Designing a minibinder against translation initiation factor IF-2

The target is translation initiation factor IF-2 from Chloroflexota, possibly a single domain of it.

Target sequence: MIDDVKQAARQLTEPEQEEVTLGRATVLQIFPHGRRERIAGVRVTSGLMRRNARMIVSRRGEELFEGAVSSMRHFDDNVREIATNYEGGIVLDGFHDYEEGDIITCYELRAVAAH

Starting binder sequence: GLTEMEKELLDFIRRAREIFAEKLKDPDLTEEEVEELDRELLKEFSEIVKKYATDETGEKLYQAFIAYHSSYRIFLEKWEELQAAAQ

The predicted pose of the binder on its target:
Amino acid sequence: MIDDVKQAARQLTEPEQEEVTLGRATVLQIFPHGRRERIAGVRVTSGLMRRNARMIVSRRGEELFEGAVSSMRHFDDNVREIATNYEGGIVLDGFHDYEEGDIITCYELRAVAAH
Amino acid sequence: GLTEMEKELLDFIRRAREIFAEKLKDPDLTEEEVEELDRELLKEFSEIVKKYATDETGEKLYQAFIAYHSSYRIFLEKWEELQAAAQ
């Protein structure tokens, strides 16, 4: 009985989630980073890029990759986010085949609030 | 001593800052002209990156990219202040 109530409570308290776009950046330059990785030198064009969020890389309107950030930097500093109109460096976990002009879209999953 | 790459990067940044200072003297500088200047300087920077990029130089080239954009942002802030003052 207690375990059944616990399971039911979890079902009732787990929220629906939606993808919420936080920001977008354009890849301006690509730099070698170790043997096989690349730093995408980006400019944030809207919203913000957040290190702990997920990223989609798009090229000519087609999605090439979706995944996590390995590192995010402004100058020498590792940063948690980069705001609109600032430049920075993004290294993605498992994607390095950037081209100039690629769009990186930053998003997170958020619980849907009832009105 | 500085490497040839470091000399070329420093020279690029100095020239960019000189261009920015001259552009701020032009009261008729438009947003479209500012955006074109950015594109032209980034193209020049891209040629330097193509010339020198290796596994050993990538970090320094990235740092130069950020240093250039710090200068560009300062230029933009000054240009925007002048636009607001003219309103």
């Amino acid at each position: 009985m207690i375990d059944d109530v616990k399971q039911a409570a979890r079902q009732l308290t787990e929220p629906e989630q939606e993808e919420v776009t936080l920001g977008r950046a354009t890849v301006l330059q690509i730099f070698p980073h170790g043997r096989r990785e690349r730093i995408a030198g980006v400019r944030v064009t809207s919203g913000l890029m957040r290190r702990n969020a997920r990223m989609i890389v798009s090229r000519r309107g087609e999605e090439l990759f979706e995944g996590a950030v390995s590192s995010m930097r402004h100058f020498d500093d590792n940063v948690r986010e980069i705001a609109t109109n600032y430049e920075g460096g993004i290294v993605l976990d498992g994607f390095h085949d950037y081209e100039e002009g690629d769009i990186i879209t930053c998003y997170e999953l958020r619980a849907v609030a009832a009105h | 001593g500085l490497t040839e790459m470091e000399k070329e990067l420093l020279d690029f940044i100095r020239r960019a800052r000189e261009i920015f200072a001259e552009k701020l003297k032009d009261p008729d500088l438009t947003e479209e002209e500012v955006e074109e200047l950015d594109r032209e300087l980034l193209k020049e920077f891209s040629e330097i990156v193509k010339k020198y990029a290796t596994d050993e130089t990538g970090e320094k080239l990235y740092q130069a990219f950020i240093a250039y954009h710090s200068s560009y942002r300062i230029f933009l802030e000054k240009w925007e202040e002048l636009q607001a003052a003219a309103q």

All structures and verdicts on binding here come from computed predictions of the interface, and none has been checked by experiment.

The first design carries I66M in the binder's third helix, where Ile66 rests against the target's Phe75 and Glu87. It outperforms the starting binder in silico and becomes the running best. Met66 keeps both partners and also reaches the target's His74 and Gly88, while binder Tyr62 shifts onto Phe75. A long, unbranched side chain probably follows this surface better than isoleucine, which branches close to the backbone.

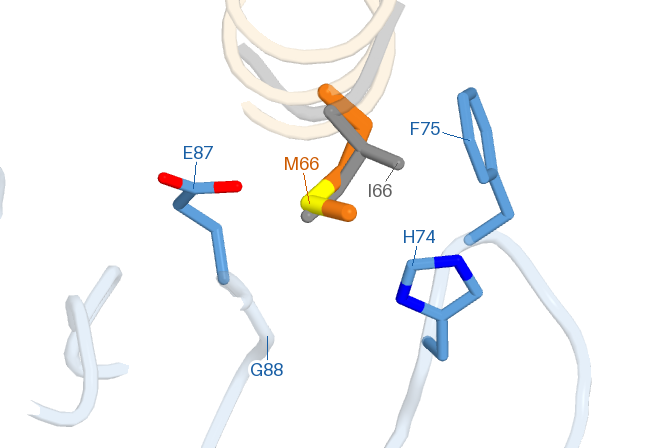
The I66M site with the target's His74, Phe75, Glu87 and Gly88, showing the old side chain in gray, the new one in orange and target residues in blue. The close-ups each come from a single predicted structure, whose polar contacts are dashed; the discussion ignores those that don't recur across predictions.

The next design makes Q63H, one turn back along that helix, where Gln63 hydrogen bonds to the target's Asp76. In silico it ties with the running best and is not adopted. His63 only grazes the target's Phe75 and Asp76, so the glutamine's hydrogen bond seems to contribute little.

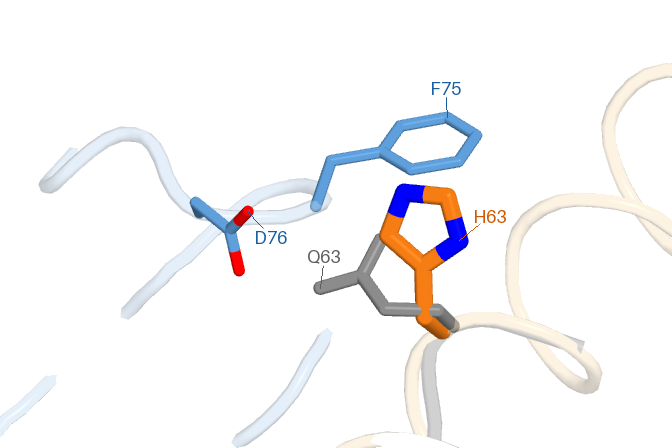
Q63H beside the target's Phe75 and Asp76.

D38W and F45N both fall in the binder's second helix. Asp38 forms a salt bridge with the target's Arg43, and Phe45 lies against its Gln29 and Phe31. The predicted result is level with the running best, and neither mutation is kept. Trp38 settles on the target's Leu28 and Arg43, while Asn45 makes no lasting contact. New packing may offset what is lost, or both positions may simply be tolerant.

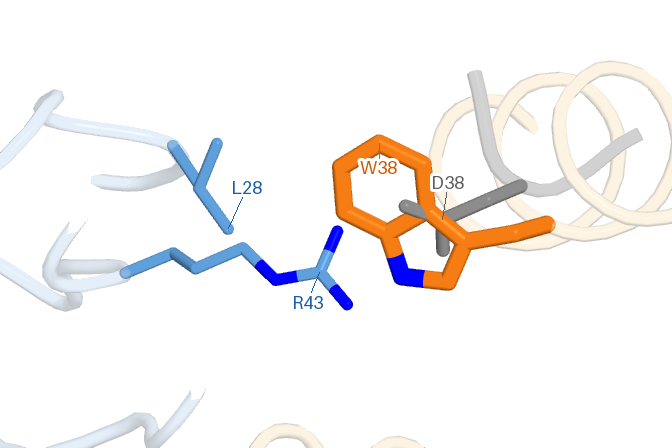
D38W with the target's Leu28 and Arg43.

F65Y adds a hydroxyl to a third-helix ring that sits on the target's Leu28, Gln29, Phe31 and Gly41. This design underperforms the running best in silico and is dropped. Tyr65 hydrogen bonds to the target backbone at Gly41 and Val42 but loses Leu28. The likely lesson is that new hydrogen bonds need not repay the cost of taking a polar group out of water and disturbing a good nonpolar fit.

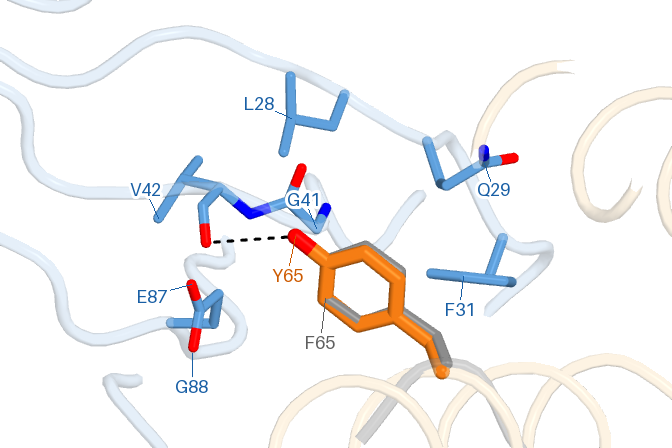
F65Y among the target's Leu28, Gln29, Phe31, Gly41, Val42, Glu87 and Gly88.

G58E and L61A come together near the start of the third helix. Gly58 just brushes the target's Phe31 and Pro32, and Leu61 leans on Phe31. In silico the pair underperforms by a wide margin and is discarded. Glu58 presses against the target's Pro32 and His33, and Ala61 still touches Phe31, but binder Ala53 loses Pro32 and binder Tyr62 loses Ile39. Crowding at position 58, thinner cover over Phe31, or both could be responsible.

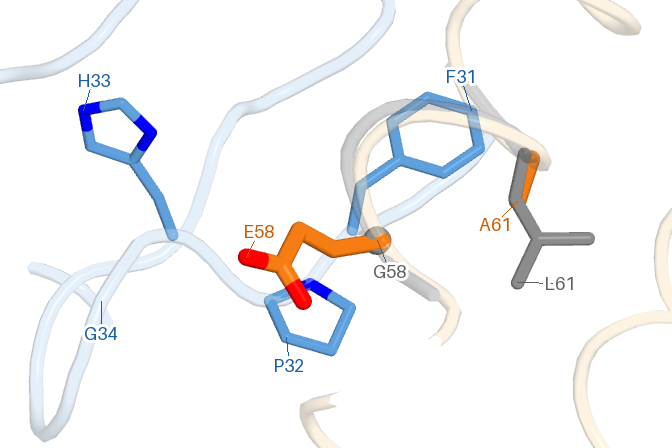
G58E and L61A near the target's Phe31, Pro32, His33 and Gly34.

Another design combines V49I with G58A. Val49, in the second helix, contacts the target's Phe31, and Gly58 has only its light touch on Phe31 and Pro32. The running best stays, because this design underperforms it in silico. Ile49 adds the target's Gln29 and Ala58 meets Pro32, yet binder Phe45 comes off Phe31 and Tyr62 again loses Ile39. Even small additions of bulk may nudge the helices out of place here, although neither mutation is tested alone.

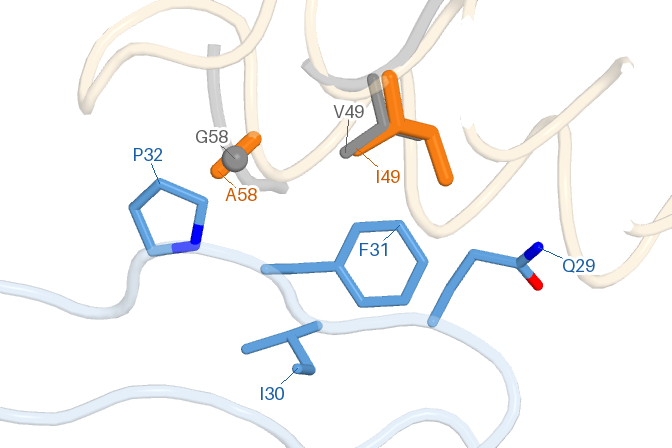
V49I and G58A with the target's Gln29, Ile30, Phe31 and Pro32.

A53L changes a binder loop residue that touches the target's Pro32, and M66L replaces the methionine spanning its His74, Phe75, Glu87 and Gly88. Together they underperform badly in silico and are set aside. Leu53 still meets Pro32, but Leu66 reaches only Phe75 and Glu87, and binder Tyr62 loses its hydrogen bond to the Phe75 backbone. Leucine's shorter reach is a plausible cause, though the loop change may share the blame.

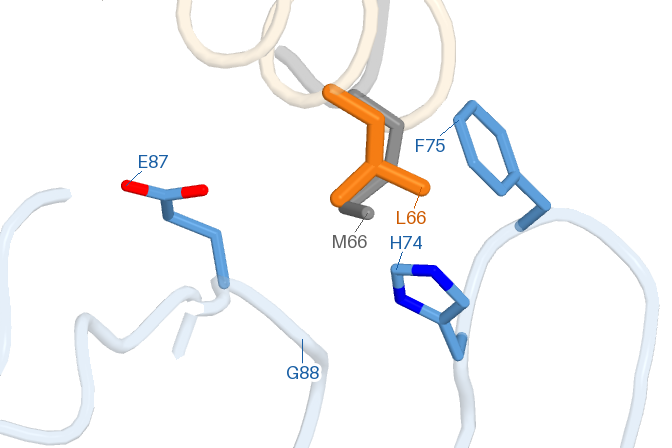
M66L against the target's His74, Phe75, Glu87 and Gly88.

D55I is paired with L61A. Asp55, in the binder's loop, lies against the target's Gly34, and Leu61 against its Phe31. Here the design heavily underperforms the running best in silico and is not retained. Ile55 scarcely reaches the target's Pro32 and Gly34, while Ala61 stays on Phe31 with much less surface to offer. Both designs containing L61A fare very poorly, which suggests that the leucine matters without isolating its effect.

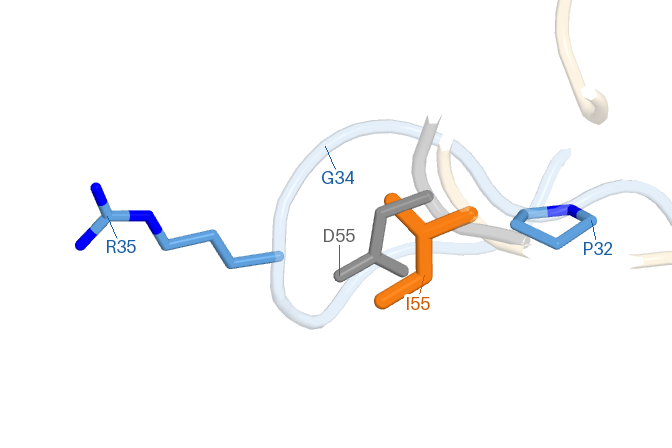
D55I near the target's Pro32, Gly34 and Arg35.

L42N and Y72F alter two lightly engaged binder residues. Leu42, in the second helix, skims the target's Leu28 and Gln29, and Tyr72, in the third, skims its Arg43. The design outperforms the running best in silico, so both mutations are carried forward. Asn42 hydrogen bonds to Gln29, as binder Ser46 now does too, and binder Phe65 gains the target's Val42 and Glu87. Phe72 remains marginal. A polar partner for the Gln29 amide may be the benefit, but the credit belongs to the pair.

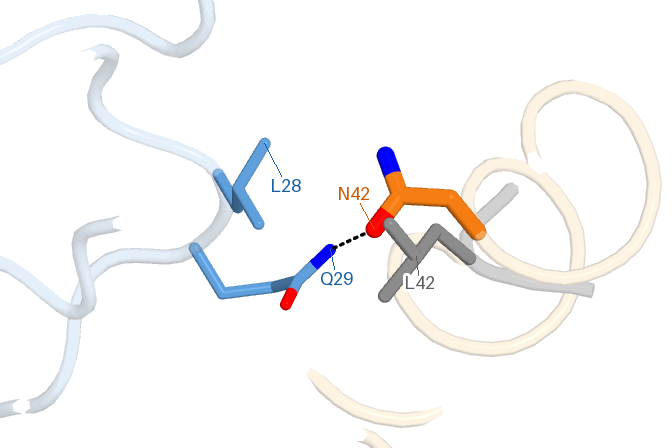
L42N beside the target's Leu28 and Gln29.

Next come A53E and Q63L, replacing the alanine on the target's Pro32 and the glutamine bonded to its Asp76. This combination underperforms in silico and is left behind. Glu53 stays on Pro32, and Leu63 lies against the target's Phe75 and Asp76. Elsewhere, binder Tyr62 loses packing on the target's Arg73, and binder Phe65 loses Val42. A charge may be a poor match for the proline ring, but the contacts do not single out either mutation.

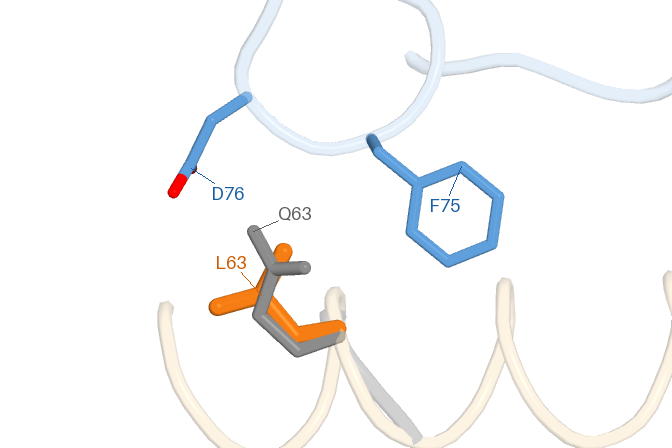
Q63L with the target's Phe75 and Asp76.

N42E and F65Q follow. Asn42 hydrogen bonds to the target's Gln29, while Phe65 now covers its Leu28, Gln29, Phe31, Gly41, Val42 and Glu87. Compared with the running best, the design underperforms severely in silico and is abandoned. Glu42 trades the hydrogen bond for contact with Leu28, Gln65 retains only Gln29 and Phe31, and binder His69 loses its bond to the target's Arg43. As with F65Y, a more polar residue probably suits this patch poorly, though N42E may contribute.

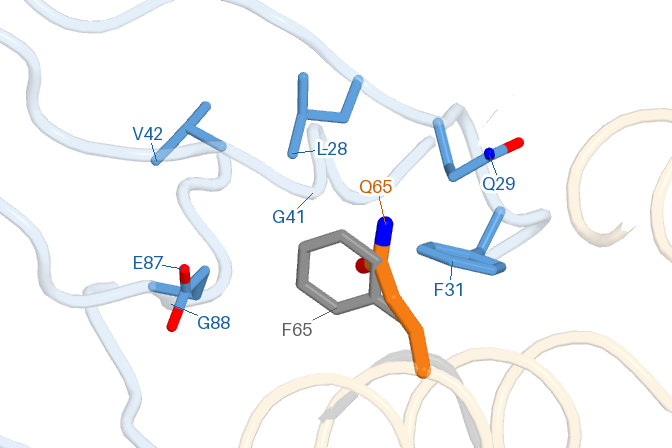
F65Q among the target's Leu28, Gln29, Phe31, Gly41, Val42, Glu87 and Gly88.

Q63H is now tried on the current running best, whose Gln63 still bonds to the target's Asp76. The two are evenly matched in silico, and glutamine stays. This time His63 both hydrogen bonds to Asp76 and rests against it. Histidine ties with or without that bond, which again suggests that the bond is worth little.

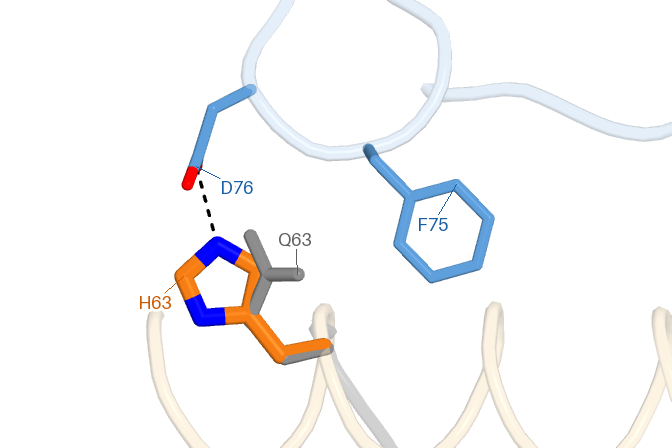
Q63H next to the target's Phe75 and Asp76.

D26E and D55E each lengthen an acidic side chain in a binder loop. Asp26 has no persistent target contact, and Asp55 at this stage only grazes the target's Pro32, Gly34 and Arg35. The prediction shows no real change, and neither is adopted. Glu26 remains out of contact, while Glu55 lies against Gly34 and Arg35 without forming a salt bridge. Such peripheral contact apparently adds little.

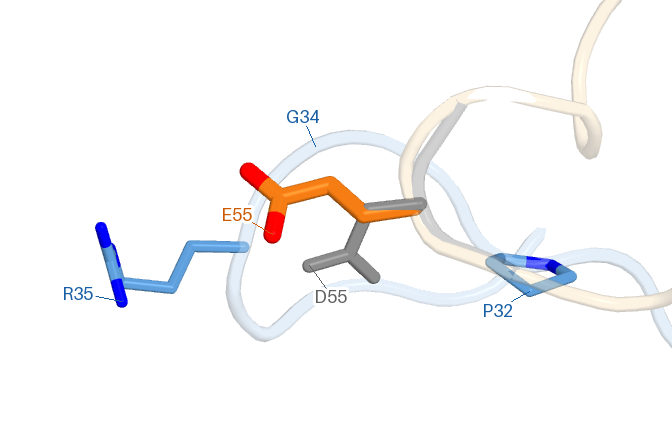
D55E with the target's Pro32, Gly34 and Arg35.

D55E then appears with S70D. Asp55 has the same slight contacts, and Ser70, in the third helix, brushes the target's Phe75. Again the design draws level in silico, leaving the running best in place. Glu55 meets the target's Gly34 and Arg35, and Asp70 meets Phe75. A carboxylate has little to offer an aromatic ring, which may be why the closer contact brings no gain.

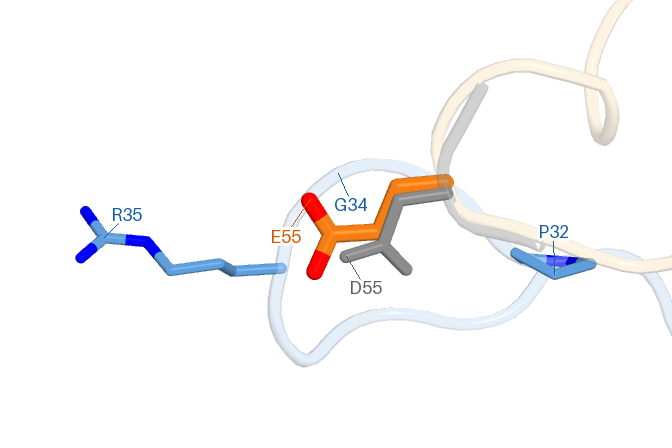
D55E alongside the target's Pro32, Gly34 and Arg35.

M66L is combined with R73L. Met66 spans the target's His74, Phe75, Glu87 and Gly88, while the binder's Arg73 lightly touches the target's Asn85, Tyr86 and Glu87. A large loss follows in silico, and the underperforming design is dropped. Leu73 sits on Tyr86, but Leu66 keeps only Phe75, and binder Tyr62 loses both its packing and its backbone hydrogen bond at Phe75. Both M66L designs lose that bond, so methionine may help to seat its neighbor as well as filling space.

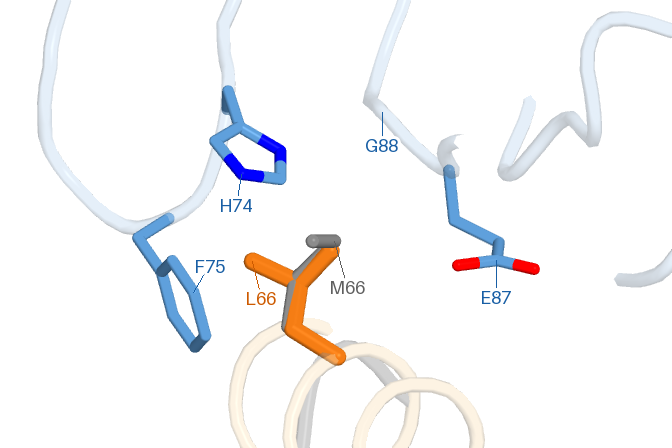
M66L with the target's His74, Phe75, Glu87 and Gly88.

N42S and H69Q exchange polar residues for other polar residues. Asn42 bonds to the target's Gln29, and His69, in the third helix, bonds to its Gln29 and Arg43 while lying against Glu87. The design neither outperforms nor underperforms in silico and is not kept. Ser42 hardly reaches Gln29, and Gln69 preserves the Arg43 bond and the Glu87 contact. These hydrogen bonds to Gln29 thus look dispensable, which cautions against crediting the earlier gain to the Asn42 bond alone.

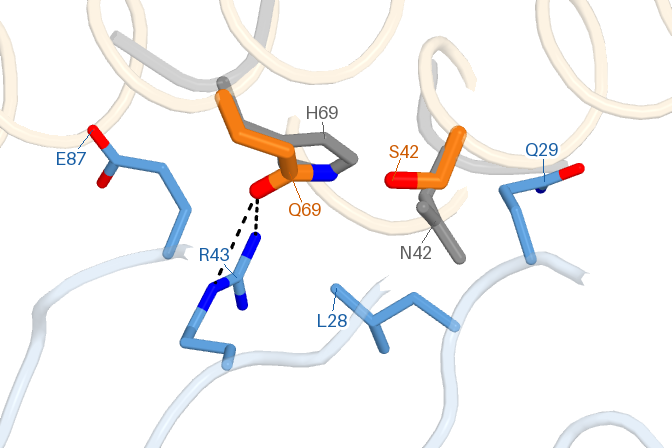
H69Q and N42S with the target's Leu28, Gln29, Arg43 and Glu87.

Q63L is paired with L76K. Gln63 bonds to the target's Asp76, whereas the binder's Leu76, farther along the third helix, has no regular target contact. This design outperforms the running best in silico and replaces it. Leu63 lies on the target's Phe75, binder His69 gains the target's Leu28, and Lys76 remains clear of the target. Leucine plausibly suits the aromatic ring, and lysine may suit a position facing water. Since Q63L underperforms when paired with A53E, its own contribution stays uncertain.

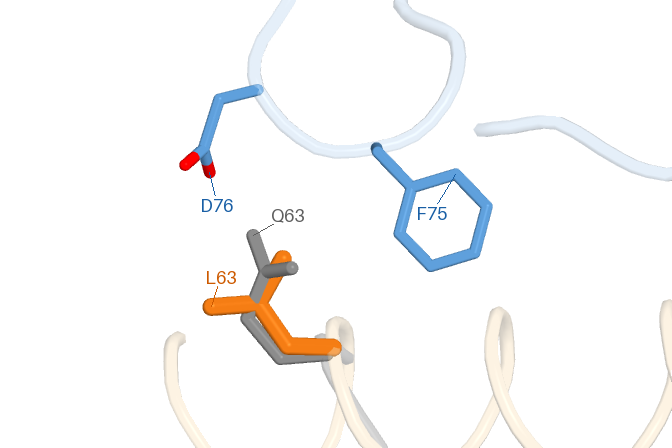
Q63L beside the target's Phe75 and Asp76.

That design is the best overall, carrying L42N, Q63L, M66 from the I66M mutation, Y72F and L76K. It far outperforms the starting binder in silico, and its interface is predicted with confidence.

Final binder sequence: GLTEMEKELLDFIRRAREIFAEKLKDPDLTEEEVEELDRELNKEFSEIVKKYATDETGEKLYLAFMAYHSSFRIFKEKWEELQAAAQ

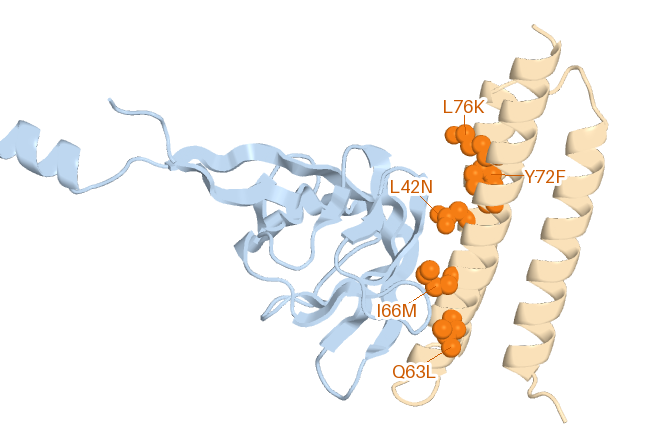
The whole final complex, with the target in pale blue, the binder in pale orange and the side chains that differ from the start as orange spheres.

For this target, the predictions favor an interface carried by large, mostly nonpolar side chains on the binder's third helix. Phenylalanine at 65 covers the target strands around Leu28, Phe31 and Gly41, and long, flexible methionine at 66 reaches from the target's His74 and Phe75 to Glu87 and Gly88. Binder Leu61 covers the target's Phe31. Tyr62, never varied, links Phe31 to Phe75 and bonds to the target backbone. Around this core, the favored design has polar residues at binder positions 42, 46 and 69 facing the target's Gln29 and Arg43, and leucine at 63 on Phe75, although positions 42, 63 and 69 allow some variation.

The predictions disfavor a polar group at binder position 65. With less certainty, because the mutations come in pairs, they also disfavor leucine at 66, alanine at 61, and added bulk at 49, 53 and 58, near the target's Phe31 and Pro32. Extra hydrogen bonds or edge contacts do not by themselves improve predicted binding, and preserving the fit of the core appears to matter more.